User: The target is an epimerase from Mycobacteriales, possibly a single domain: MLARTGVVLSPAGGMLRRMRPLFSVGLGAQLGSGRQYMSWISLEDEVRALQFAIAQPNLSGPVNLTGPAPVTNAEFTTAFGRAVNRPTPLMLPSVAVRAAFGEFADEGLLIGQRAIPSALERAGFQFHHNTIGEALGYATTRPG

The starting design is a 67-residue minibinder: QKIRHILVVMFYKEQNRFVVRVIKERPPKGYTLRPITTKKGYPGFIARNKNTGEEKVIKFSSAYDDQ

A model of the two together, with the target as the first chain:
Amino acid sequence: MLARTGVVLSPAGGMLRRMRPLFSVGLGAQLGSGRQYMSWISLEDEVRALQFAIAQPNLSGPVNLTGPAPVTNAEFTTAFGRAVNRPTPLMLPSVAVRAAFGEFADEGLLIGQRAIPSALERAGFQFHHNTIGEALGYATTRPG
Amino acid sequence: QKIRHILVVMFYKEQNRFVVRVIKERPPKGYTLRPITTKKGYPGFIARNKNTGEEKVIKFSSAYDDQ
Repeated sequence: MLARTGVVLSPAGGMLRRMRPLFSVGLGAQLGSGRQYMSWISLEDEVRALQFAIAQPNLSGPVNLTGPAPVTNAEFTTAFGRAVNRPTPLMLPSVAVRAAFGEFADEGLLIGQRAIPSALERAGFQFHHNTIGEALGYATTRPG
Repeated sequence: QKIRHILVVMFYKEQNRFVVRVIKERPPKGYTLRPITTKKGYPGFIARNKNTGEEKVIKFSSAYDDQ
């Protein structure tokens, strides 16, 4: 089985740990045009999906470990601002994103991917976090 | 001890390397895990069904690698 992992939304690390300080003070920003899709999954569902897939003998080959509702970066930015109860007034041009994030800018922040968890859904996996709002609520309300 | 953790491959670089988070989670009941390393250097594992001896190889990649 090849587990193709989306952006894992975790309260304790990853992309949210780096972005949260700026979002928490009302300096949250859309990245580039904001039209690029983000294939996300909550950390809780990443673990649950992997445990589920191990126990499913009929799951083989590529399996997207991604939430069921990919969003644009603009939608993610707005949802994250709501989750920390702050406005998101800024837009970072692509050159600024590259200056701030280096190679990750082009590998994960500015590039789009709309991955759908078709294999998991056909096998009957049920997500606890079906929307970006639920996932960000989970990822931002944990003690830090 | 057996491997009791499902590794989460973080797409994000931190300190010039991919961040890999070790998660203290149990394998499904009736399975054991043994670690492997993929060609990209990401962790993976082999899940063995204790009752049948059947094995499943779990490899990780980014959902973005197929761009």

Where do they meet?

Reply: The binder's third strand pairs with the target's Met1 to Thr5. Its helix and sheet cover the target helix bearing Leu50 and Ile54, and its helix also reaches target Phe104 and Glu107. Every structure and binding outcome here is computed, not measured.

User: Take valine in place of binder Lys59 and alanine in place of Ser61, both third-strand residues that pair with the target's backbone. How does binding change?

Reply: Predicted binding rises greatly, making this the best design so far. The pose shifts, the pairing holds, and both new side chains pack on target Leu2. Covering that leucine probably helps, though the edits share the credit.

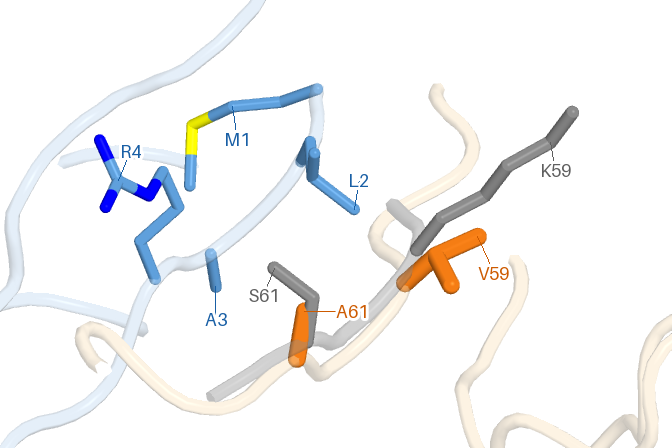
Valine in place of Lys59 and alanine in place of Ser61 by target Met1 to Arg4, with old side chains gray, new ones orange and target residues blue. Dashes in these pictures mark polar contacts in a single prediction; the discussion ignores those that don't recur across predictions.

User: Is methionine in place of that Ala61, which rests on target Leu2, an improvement?

Reply: No, a predicted regression. Methionine also reaches target Arg4, but the pose shifts and the binder's helix loses contacts. The longer side chain may fit poorly.

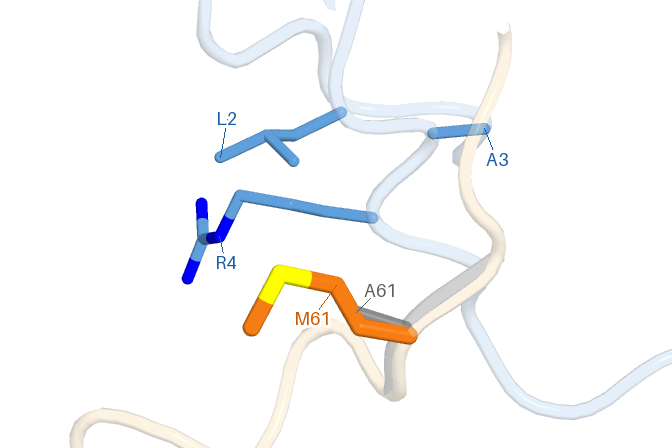
Methionine in place of Ala61, near target Leu2, Ala3 and Arg4.

User: Binder Glu14, in the helix, forms a salt bridge with target Arg17, and loop residue Pro28 touches target Gln51 and Ile54. Is lysine in place of Glu14, with asparagine in place of Pro28, deleterious?

Reply: No, it is predicted to be neutral, so neither edit is kept. The bridge goes, while asparagine retains the packing and hydrogen-bonds to Gln51's backbone. Gains may offset losses.

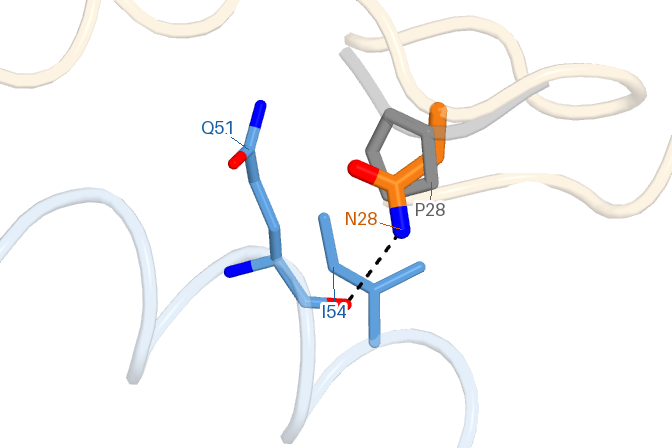
Asparagine in place of Pro28, near target Gln51 and Ile54.

User: In the binder's loops, His5 touches target Glu103 and Gln67 touches target Gln113. With phenylalanine in place of His5 and serine in place of Gln67, does it attach better?

Reply: No, about as before in the prediction, and the edits are dropped. Neither new residue makes steady contact, suggesting the old contacts matter little.

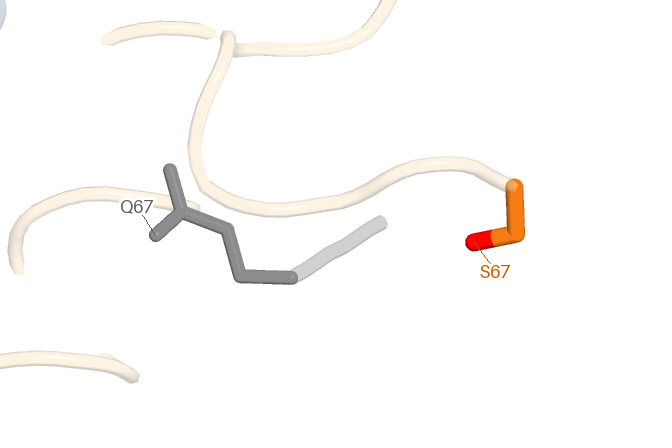
Serine in place of Gln67, with the old binder laid onto the new pose and no target residue near enough to draw.

User: Binder Phe18, in the helix, touches target Leu43, while loop residue Ala63 hydrogen-bonds to target Arg4, Thr5 and Gln113. True or false: isoleucine in place of Phe18, with glycine in place of Ala63, changes binding very little.

Reply: True, as modelled, and neither is kept. The pose shifts, isoleucine makes no steady contact and glycine only grazes Gln113. A new salt bridge from binder Arg4 to target Glu107 may compensate.

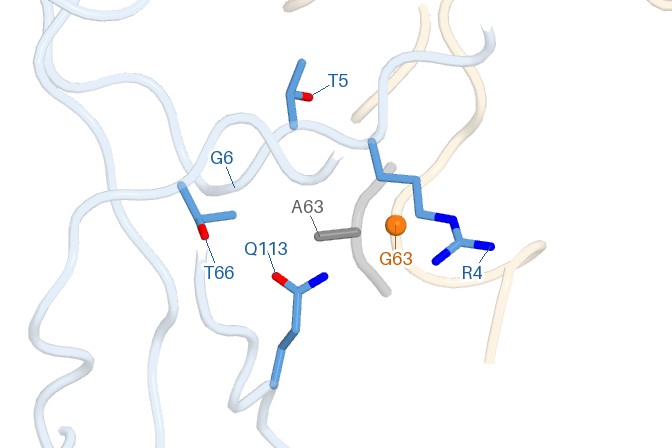
Glycine in place of Ala63, near target Arg4, Thr5, Gly6 and Gln113.

User: Binder Arg26, in a loop, hydrogen-bonds through its backbone to target Gln51, and first-strand Tyr31 lies on target Ile54. What do glutamate in place of Arg26 and arginine in place of Tyr31 do?

Reply: They severely erode predicted binding. Arginine still touches Ile54, but the Gln51 bond disappears and the pose shifts. The lost bond, or charge beside a nonpolar residue, could be responsible.

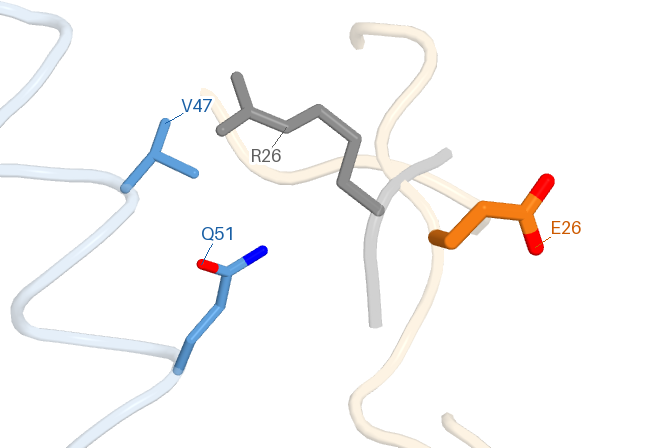
Glutamate in place of Arg26, near target Val47 and Gln51.

User: Given those Glu103 and Gln51 contacts, is tryptophan in place of binder His5, with lysine in place of Arg26, an improvement?

Reply: No, it is computed to bind worse. Lysine preserves the backbone bond, but tryptophan finds no steady partner, and the shifted helix loses packing. Either edit could be the cause.

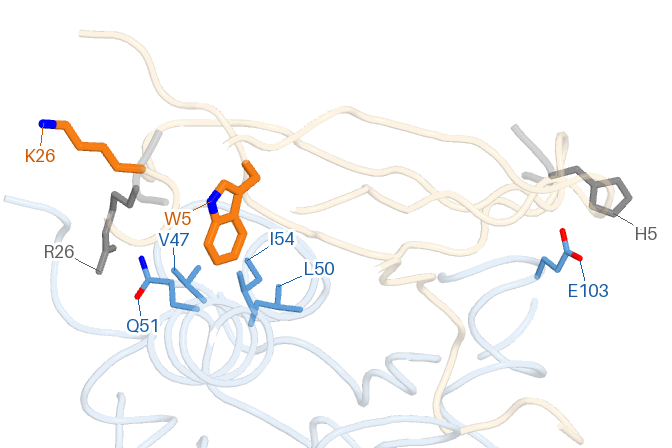
Lysine in place of Arg26 and tryptophan in place of His5, with target Val47, Leu50, Gln51, Ile54 and Glu103.

User: Binder Ile23, in the helix, packs against target Val47, Leu50 and Gln51. Is glutamine in place of Ile23 deleterious, alongside methionine in place of Gln67, which touches target Gln113?

Reply: Yes, severely, in the prediction. Neither holds a steady contact. Since an earlier mutant tolerates losing Gln67, the likelier cause is a polar side chain facing a hydrophobic patch.

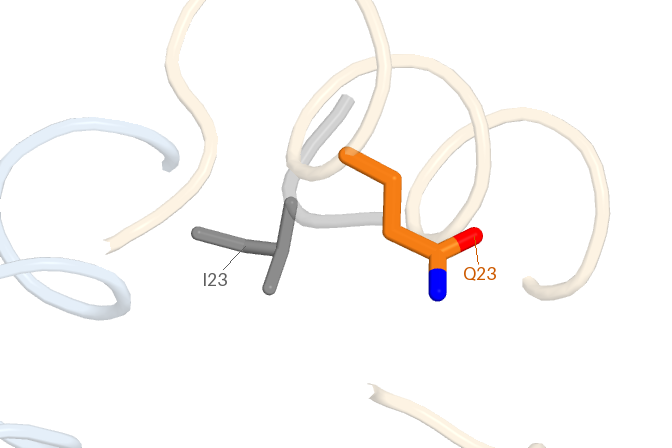
Glutamine in place of Ile23, with the old binder laid onto the new pose and no target residue within drawing range.

User: Return to binder Phe18, on target Leu43, and Ala63, by target Arg4, Thr5 and Gln113. With glutamate in place of Phe18 and valine in place of Ala63, does it attach better?

Reply: Yes, it is predicted to, and this becomes the best design so far. Glutamate has no steady contact, while valine extends its packing to target Gly6 and Ala115. Binder Asn16 gains a hydrogen bond to Thr5. Fuller packing plausibly helps, but neither edit is tested alone.

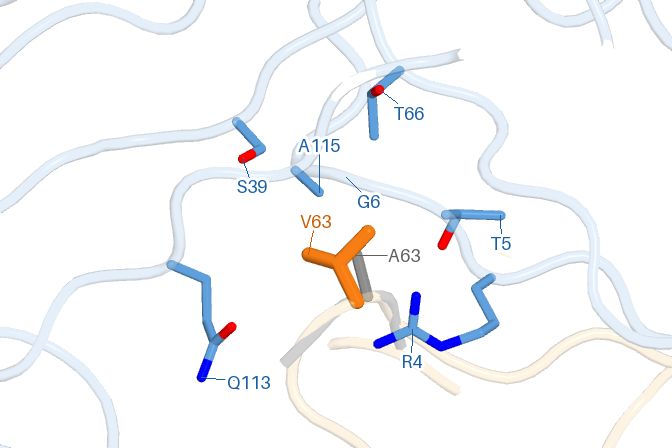
Valine in place of Ala63, among target Arg4, Thr5, Gly6, Gln113 and Ala115.

User: True or false: leucine in place of that helix residue Asn16, bonded to target Thr5, changes binding very little.

Reply: False; predicted binding deteriorates. Leucine touches Thr5 but cannot hydrogen-bond through its side chain, which probably explains the loss.

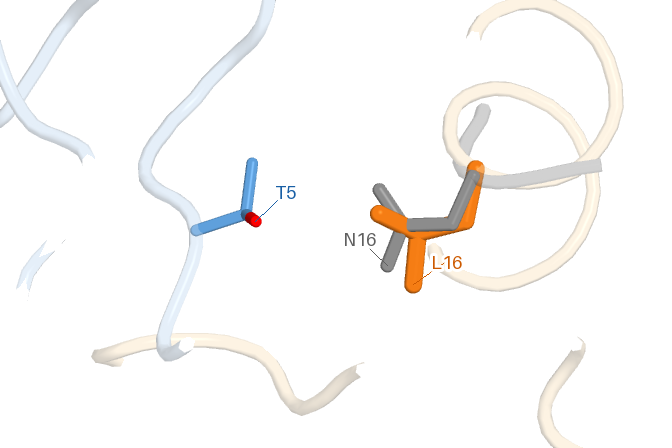
Leucine in place of Asn16, beside target Thr5.

User: Binder Val19, in the helix, touches target Glu46, and third-strand Phe60 covers target Ala3, Thr5 and Leu50. What do isoleucine in place of Val19 and aspartate in place of Phe60 do?

Reply: Modelled binding falls sharply. Isoleucine adds contact with target Val8, but aspartate makes no steady contact. Trading the ring for a charge on this largely nonpolar surface is the likelier problem.

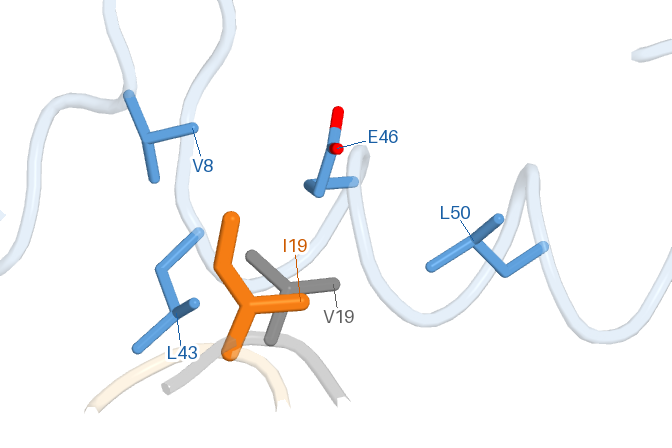
Isoleucine in place of Val19, near target Val8, Leu43, Glu46 and Leu50.

User: Binder Tyr12, in the helix, grazes target Thr5 to Val7, and third-strand Ile58 packs against target Met1 and Leu50. Is asparagine in place of Tyr12, with valine in place of Ile58, an improvement?

Reply: No, a predicted regression. Asparagine loses contact and valine no longer reaches Leu50, so both may be too short.

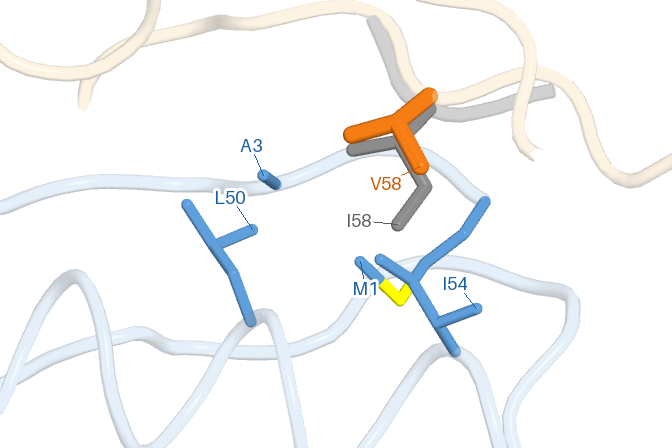
Valine in place of Ile58, near target Met1, Ala3, Leu50 and Ile54.

User: Binder Phe60 covers target Ala3, Thr5 and Leu50, while nearby Ser62 brushes target Arg4 and Thr5. Is arginine in place of Phe60, with aspartate in place of Ser62, deleterious?

Reply: Yes, predicted binding is far worse, and no reliable pose emerges, so the new contacts are unknown. Position 60 may reject either charge, though both mutants there carry a second edit.

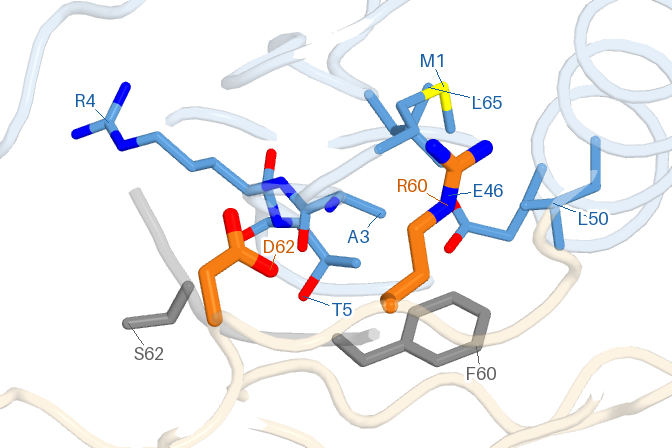
Arginine in place of Phe60 and aspartate in place of Ser62, laid onto the earlier design's pose near target Ala3, Arg4, Thr5 and Leu50.

User: Binder Phe11, in the helix, touches target Met15, and second-strand Phe45 touches target Leu50 and Ile54. With tyrosine in place of each, does it attach better?

Reply: No, it is expected to attach far less well. Both rings keep their partners, though binder Asn16 loses its Thr5 bond. The contacts hardly explain so large a drop; burying a hydroxyl may be costly.

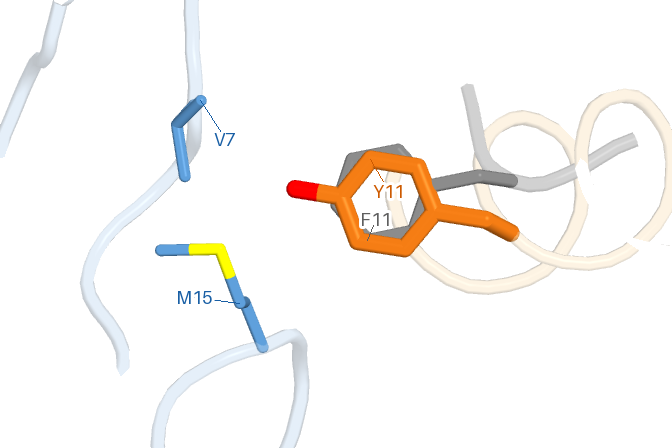
Tyrosine in place of Phe11, near target Val7 and Met15.

User: True or false: histidine in place of binder Leu7, a helix residue on target Phe104, changes binding very little.

Reply: False; predicted binding improves, giving a new best design so far. Histidine keeps Phe104, reaches target Glu103 and hydrogen-bonds to target Glu107. A polar ring seems suited to this aromatic and acidic surface.

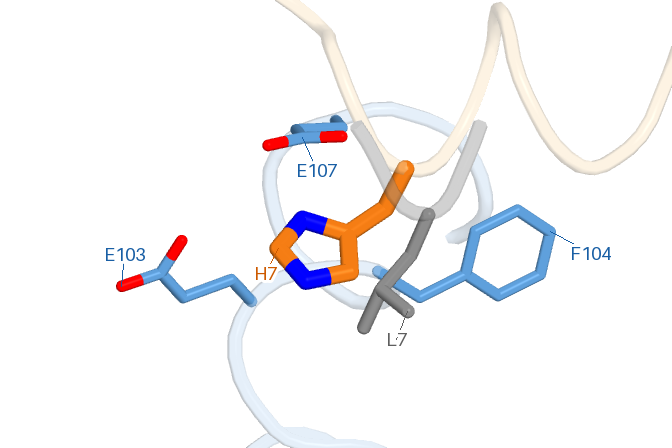
Histidine in place of Leu7, by target Glu103, Phe104 and Glu107.

User: What does lysine in place of binder Val59, which pairs with the target strand and touches its Leu2, do?

Reply: It erodes predicted binding. Backbone pairing survives, but the Leu2 contact goes, as do binder His7's bonds to target Glu107. This reversal suggests valine contributes in its own right.

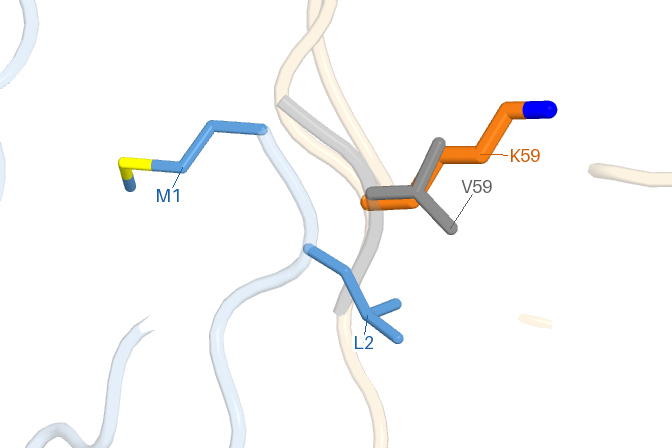
Lysine in place of Val59, near target Met1 and Leu2.

User: Which design comes out best?

Reply: The one carrying His7, Glu18, Val59, Ala61 and Val63, predicted to bind far better than the start, with a confidently modelled interface: QKIRHIHVVMFYKEQNREVVRVIKERPPKGYTLRPITTKKGYPGFIARNKNTGEEKVIVFASVYDDQ

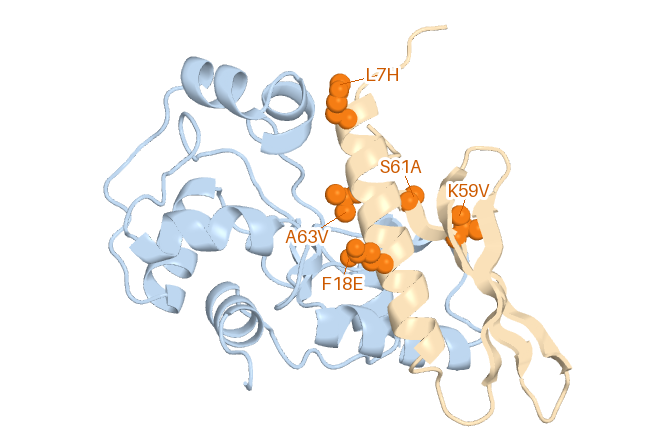
The whole final complex, with the target pale blue, the binder pale orange and side chains that differ from the start as orange spheres.

User: What does this target want from a binder?

Reply: The predictions favor a strand paired with target Met1 to Thr5, with binder Val59 and a small Ala61 over target Leu2, followed by a compact Val63. They favor nonpolar binder Ile23, Phe45, Ile58 and Phe60 around target Leu50, and hydrogen bonds from binder Asn16 to target Thr5 and binder His7 to target Glu107.

They disfavor methionine at binder position 61, lysine at 59 and leucine at 16. Less certainly, because those edits come in pairs, they disfavor charge at 60, a polar residue at 23, shorter side chains at 12 and 58, and added hydroxyls at 11 and 45.